The target is a DUF4258 domain-containing protein from Thermodesulfobacteriota: MIEEIRKKVKTGDYRLTLHAFERCVERDISPDELKEVIISGEIIESYPEDKYGPSCLIWGMTERGRILHVQCSLNPIWIITAYDPTLNPEEWDADFKRRQ

The starting design is a 92-residue minibinder: QKLSAKTVLRIVRLAQRLLERAIEAFEKVNPEIAKKAREALKALRRFEKQMESAGGDEEVEVDVERFKGSDLDDALWIALQVQGESQELARQ

Here is the predicted structure of the unmutated complex.
């Protein structure tokens, strides 16, 4: 599953929702950071019955060491939202991979 | 999903501001980035006029599956890219 997502992201076969665009602007998340997280990260949650169709939450670290969560749908690939989970540390475990 | 035209216009205008800042920041330092930003800004201004003639309170079908190659989609990606380039420039 993650390998198919990475393949499409590497060829530019993915899109950004308006919500995700606004979130990325507010949070200074660049397209390069989104790509870095998806290519090197791991799926930490799956949402098979999401309103965008099946989607997942990807945890990853940018080249500069920033932890991000990226939610994307699977076919087609839409980036639904992205955020820095360290801004809400009480909602996540120490690794920022599991909800509390 | 459906969004109000008002909401779509707000996001479009946010992208325009990013592109305007990029044009100012890069026109001498990296004219290629400034050129891309101008083209994207032009596309967003066309889209904005279309949305304004449709009425501000009308709900607009923002396709859940945005069309590949649409002027809006391309312009939003460029706006996000130039924000990242501006941050990198500021580090120098």
């Amino acid at each position: 599953m993650i390998e198919e997502i990475r393949k499409k992201v590497k060829t530019g076969d993915y899109r950004l929702t308006l919500h995700a665009f606004e979130r990325c602007v507010e949070r200074d998340i660049s397209p390069d950071e989104l790509k870095e997280v998806i290519i090197s990260g791991e799926i930490i949650e799956s949402y098979p019955e999401d309103k965008y169709g099946p989607s997942c939450l990807i945890w990853g670290m940018t080249e500069r060491g920033r932890i991000l969560h990226v939610q994307c749908s699977l076919n087609p690939i839409w980036i639904i939202t992205a955020y820095d989970p360290t801004l809400n540390p009480e909602e996540w475990d120490a690794d920022f991979k599991r909800r509390q | 999903q459906k969004l109000s035209a008002k909401t779509v216009l707000r996001i479009v205008r946010l992208a325009q501001r990013l592109l305007e800042r990029a044009i100012e920041a890069f026109e001498k330092v990296n004219p290629e980035i400034a050129k891309k930003a101008r083209e994207a800004l032009k596309a967003l201004r066309r889209f904005e006029k279309q949305m304004e003639s449709a009425g501000g309170d009308e709900e607009v079908e923002v396709d859940v599956e945005r069309f590949k190659g649409s002027d809006l989609d391309d312009a939003l990606w460029i706006a996000l890219q130039v924000q990242g380039e501006s941050q990198e420039l500021a580090r120098q």

All structures and binding effects described here are computed, and none has been measured. The site centers on a target helix bearing the nonpolar L18, F21, C24 and V25 beside the acidic E22. Nearby on the target are the loop from G12 to T17, P31 on the next helix and W78 on a strand. The binder meets this surface mainly through helices 1, 3 and 4. Each candidate is made from, and compared with, the best design so far, called the incumbent.

The first candidate is A15V, in helix 1, where alanine rests against target F21. This variant is predicted to bind far more weakly than the incumbent. No reliable bound arrangement emerges, perhaps because branched valine needs more room than the ring allows.

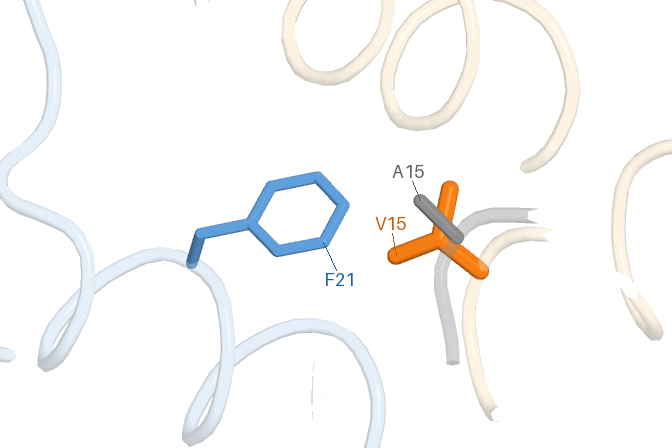
A15V beside target F21, with the old side chain gray, the new one orange and target residues blue. Throughout, dashed lines are the polar contacts of just the one model drawn; a bond that most other predictions lack is treated as absent in the text.

V64A shortens a helix 3 residue that grazes target W78. Scoring places it about level with the incumbent, which stays. The alanine brushes target R15 and binder V8 picks up target L18, so one marginal contact seems to replace another.

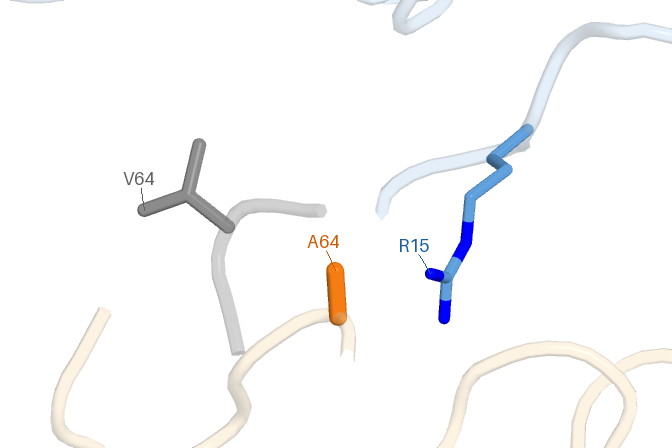
V64A near target R15, with the old binder laid onto the new pose.

A79G removes a helix 4 methyl group that sits against target F21. Carrying it, the binder is expected to be far weaker, and it cannot be placed with confidence. Glycine likely costs both nonpolar contact and helix stability.

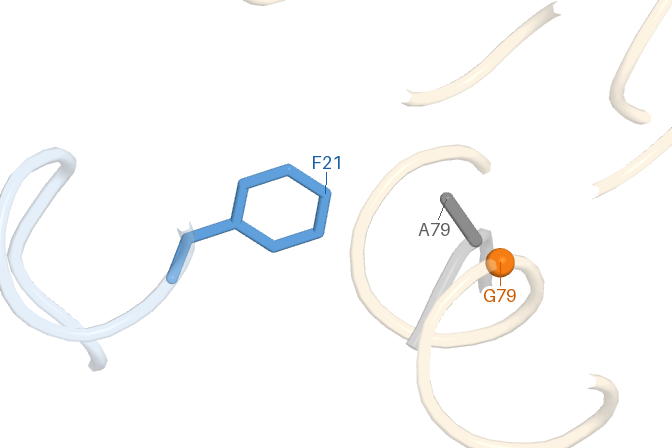
A79G next to target F21.

A79Y replaces the same alanine on target F21 with a large aromatic residue. Swap it in and predicted binding ends up far weaker, again without a dependable complex. Taken with glycine, this suggests a space closely fitted to a methyl group.

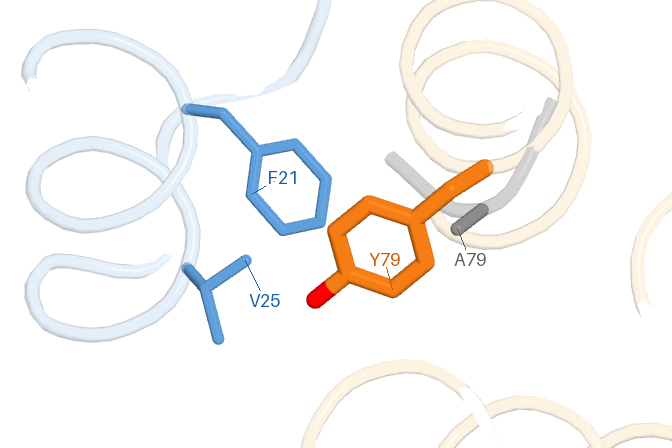
A79Y laid onto the earlier design's pose, with target F21 and V25.

L76Y changes a leucine one turn earlier in helix 4, also lying against target F21. The variant is expected to bind far less well than the incumbent. Its placement is uncertain, but a rigid ring may not fit where leucine does.

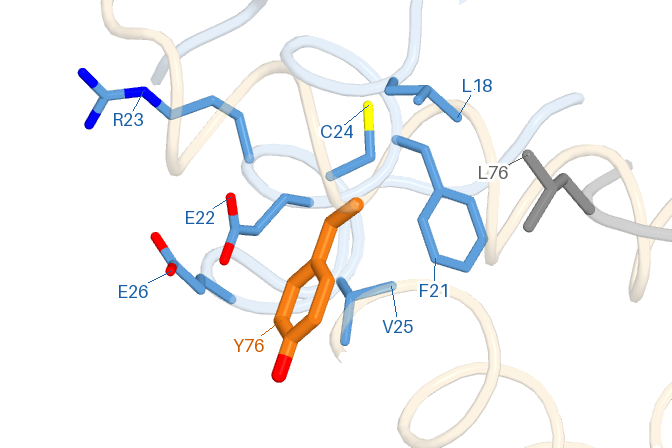
L76Y laid onto the earlier design's pose, among target residues including L18, F21, E22 and V25.

L76R puts a positive charge at that same contact with target F21. The prediction places it far below the incumbent and offers no trustworthy complex. Burying charge is costly, and both substitutions point to a need for leucine's shape and nonpolar character.

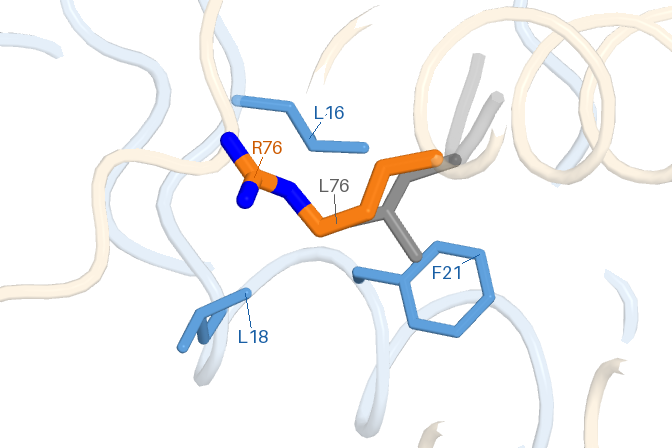
L76R laid onto the earlier design's pose, with target L16, L18 and F21.

L44M alters a helix 2 residue with no consistent target contact. With it, the binder is predicted to bind more strongly, and it becomes the incumbent. Methionine also stays off the target, but binder V8 and L76 gain contact with target L18, possibly through a shift in the binder's own packing.

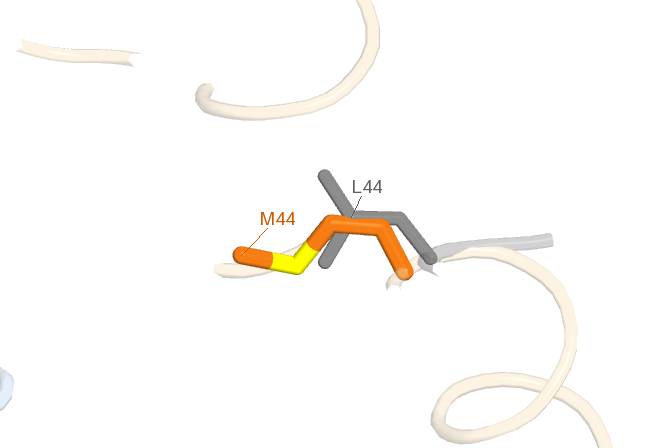
L44M, with no target residue close enough to draw.

R91T changes a helix 4 arginine that lies near target R64 in the starting design but has no lasting contact in the incumbent. With threonine swapped in, modelled binding ends up far weaker. No convincing complex forms, and the contacts do not explain why.

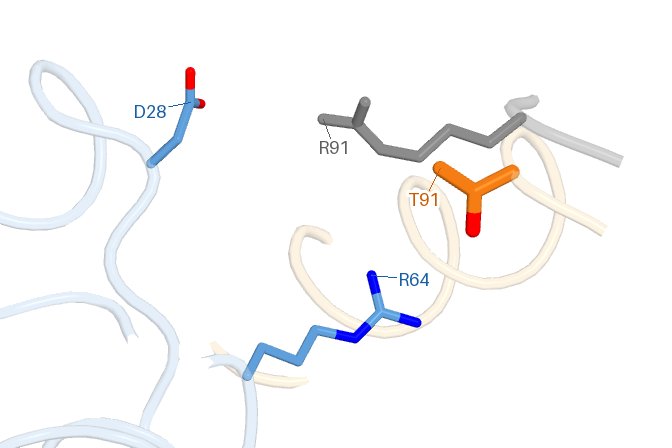
R91T with target D28 and R64.

Q83H replaces a helix 4 glutamine that leans on target V25. The variant is expected to bind more strongly, so L44M/Q83H becomes the incumbent. Histidine only skims target V25 and D28, which leaves the gain unexplained.

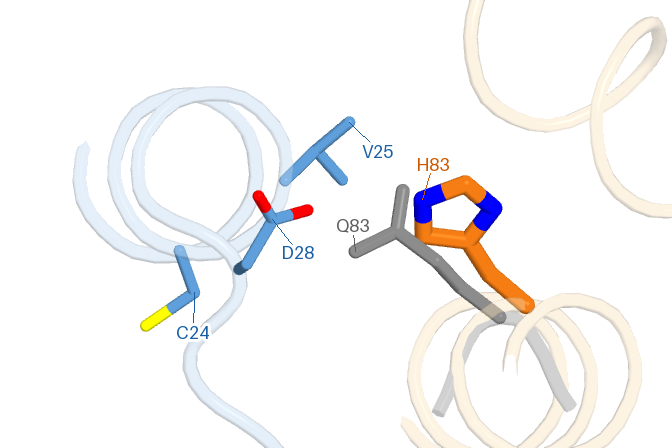
Q83H near target C24, V25 and D28.

Q81E makes a helix 4 residue touching target P31 acidic. Scoring puts it roughly level with the incumbent, and it is not kept. Glutamate preserves the contact, suggesting that shape matters more here than charge.

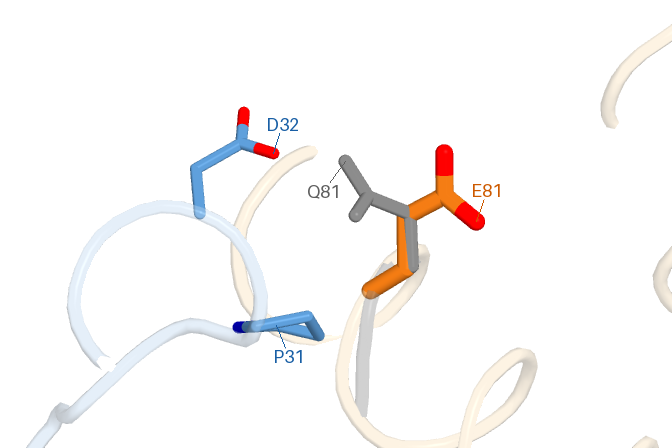
Q81E beside target P31 and D32.

D73E lengthens a helix 4 aspartate that lies against target R15 and forms a salt bridge with it. Carrying this mutation, the binder is predicted to be weaker. Glutamate still touches the arginine but loses the bridge, likely because the extra methylene misplaces its charge. Elsewhere, binder E88 pairs with target R64, while binder Q1 leaves target Y52.

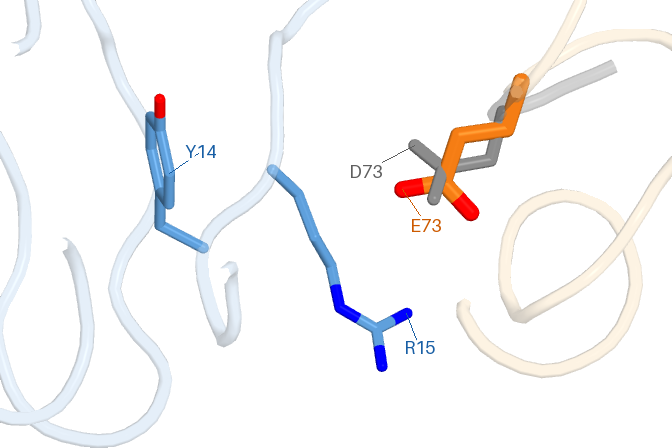
D73E with target Y14 and R15.

L76P replaces the helix 4 leucine that now contacts target L18 and F21. Swap it in and the binder is predicted to be far weaker, with no credible bound structure. Like the other replacements it gives up leucine's fit, and proline may also distort the helix.

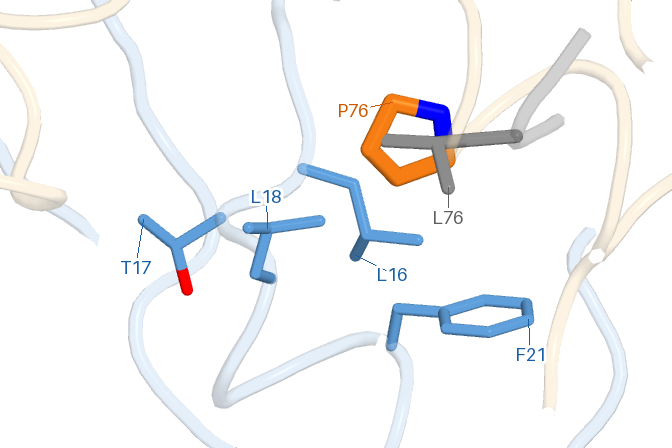
L76P with target L16, T17, L18 and F21.

F67L trims a helix 3 residue in glancing contact with target W78. The variant is expected to bind on par with the incumbent, which remains. Leucine just reaches target L18 instead, so neither side chain seems to contribute much directly.

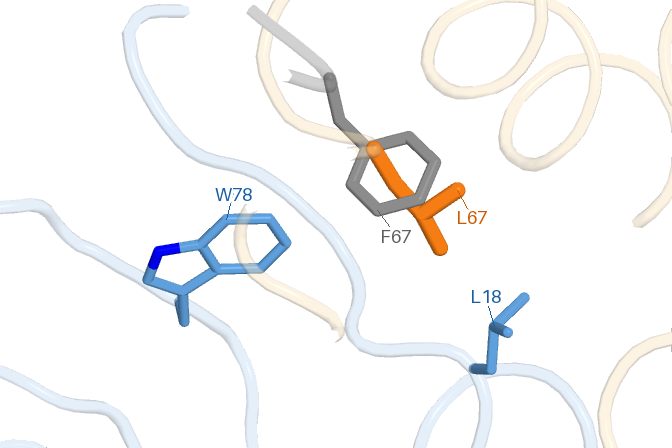
F67L near target L18 and W78.

L80I reshapes a helix 4 leucine nestled among target F21, C24, V25 and P31. The computed result falls far below the incumbent. Isoleucine keeps target F21 and P31 and adds L16, but loses C24 and V25, while binder K68 gains target W78. Branching closer to the backbone apparently leaves part of the hollow unfilled.

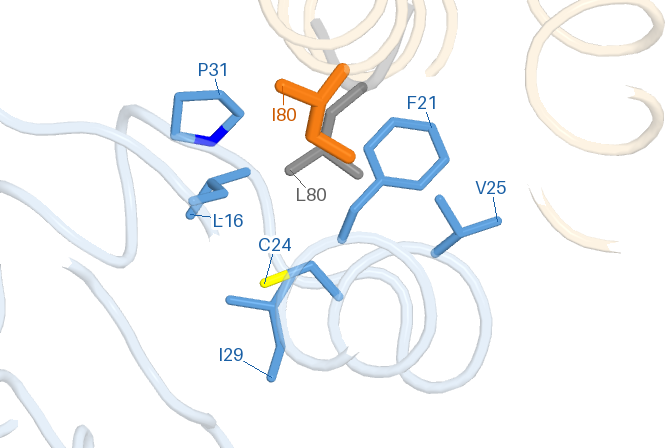
L80I among target L16, F21, C24, V25, I29 and P31.

R10M replaces a helix 1 arginine that forms a salt bridge with target E22. This candidate is predicted to bind more weakly. Methionine finds no steady partner, and the bridge from binder D73 to target R15 also disappears, although binder H83 settles on target V25. Lost charge pairing is the likely cause.

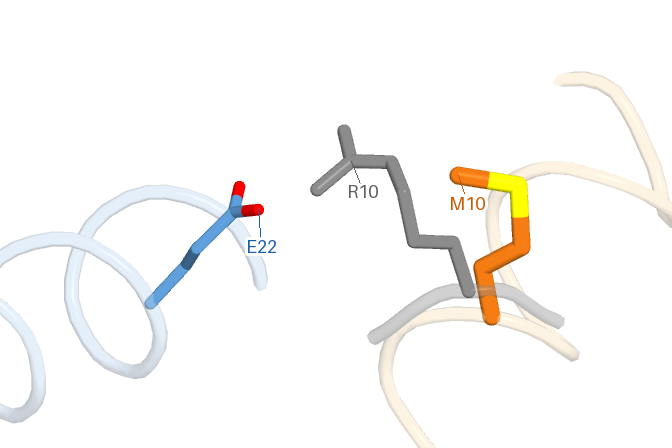
R10M beside target E22.

S70R puts a long, basic side chain at a helix 4 position lacking regular target contact. With it, predicted binding ends up stronger, making L44M/Q83H/S70R the incumbent. Arginine merely brushes target G12. However, binder V64 moves from target W78 to L18, and binder E65 gains contact with target T17 and a hydrogen bond to the target L18 backbone. The benefit may come from better seating of helix 3.

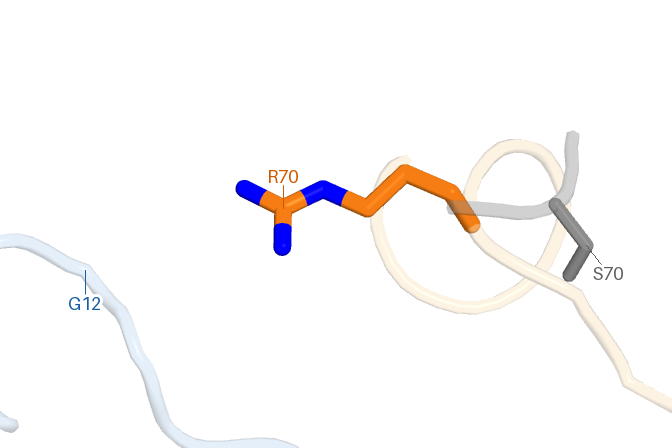
S70R near target G12.

K28G removes a helix 1 side chain that does not steadily engage the target. The variant is expected to bind much like the incumbent, and it is not carried forward. Glycine makes no stable contact either, consistent with a position outside the interface.

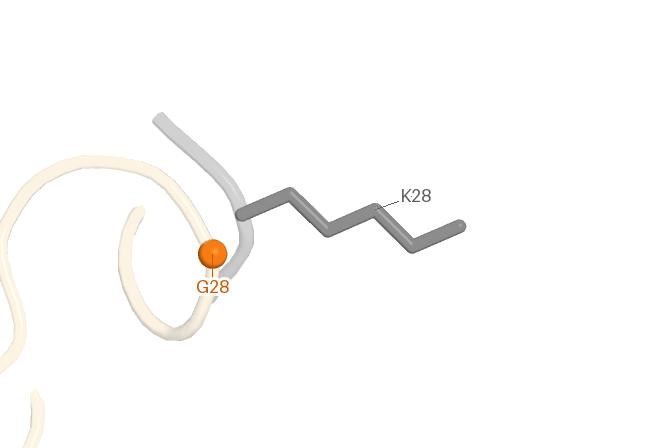
K28G, with no target residue within drawing distance.

E65A shortens the helix 3 glutamate that touches target T17 and W78 and hydrogen-bonds to the target L18 backbone. Scoring places it below the incumbent. Alanine keeps only target W78, binder L3 loses target L18, and binder K68 loses its hydrogen bond to the target L16 backbone. The glutamate appears to anchor this edge of the interface.

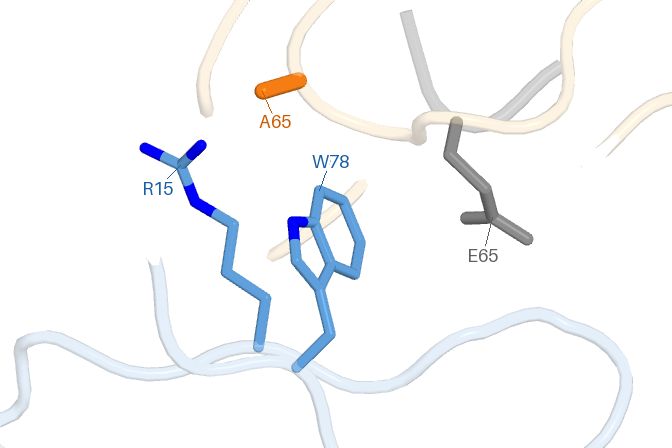
E65A with target R15 and W78, the old binder laid onto the new pose.

L3A cuts back a strand 1 leucine resting on target L18. Carrying it, the binder is expected to be weaker. Alanine hardly reaches that residue, and binder V8 and V64 lose it too. Binder Q1 shifts from target Y52 to target L18, hydrogen-bonding to its backbone, and binder L14 gains target V25, but these seem not to replace the nonpolar cluster.

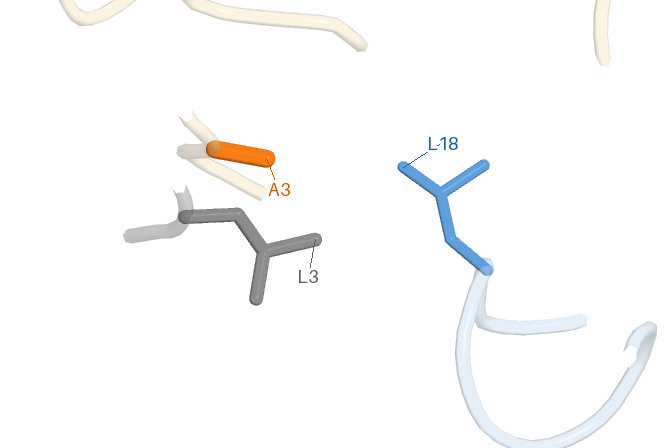
L3A beside target L18.

The best design overall is L44M/Q83H/S70R, predicted to bind far more strongly than the start: QKLSAKTVLRIVRLAQRLLERAIEAFEKVNPEIAKKAREALKAMRRFEKQMESAGGDEEVEVDVERFKGRDLDDALWIALQVHGESQELARQ

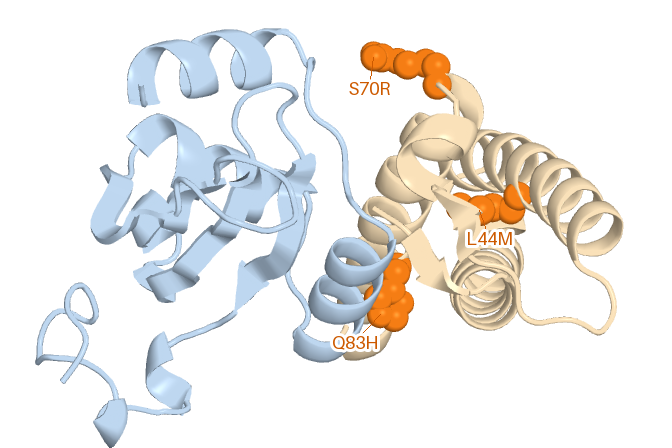
The final complex, with the target pale blue, the binder pale orange and the side chains of L44M/Q83H/S70R as orange spheres.

Against this target, the predictions favor a closely fitted nonpolar center. Binder A15, L76, A79 and L80 surround target F21, with alanine preferred at 15 and 79 and leucine at 76 and 80. Binder L3 helps cover target L18 and does better than a small residue there. Binder I11 and W77 also make broad contacts, though no candidate tests them. Around this center, the predictions favor polar groups with suitable reach: binder R10 for target E22, binder D73 for target R15, and binder E65 for the target L18 backbone.

The predicted gains come from outside that center, through binder M44, R70 and H83, which touch the target lightly or not at all. Such positions are not always free to change, as R91T shows. The predictions argue against adding bulk, charge, β-branching, glycine or proline at the positions tested around target F21, and against removing or displacing the polar anchors.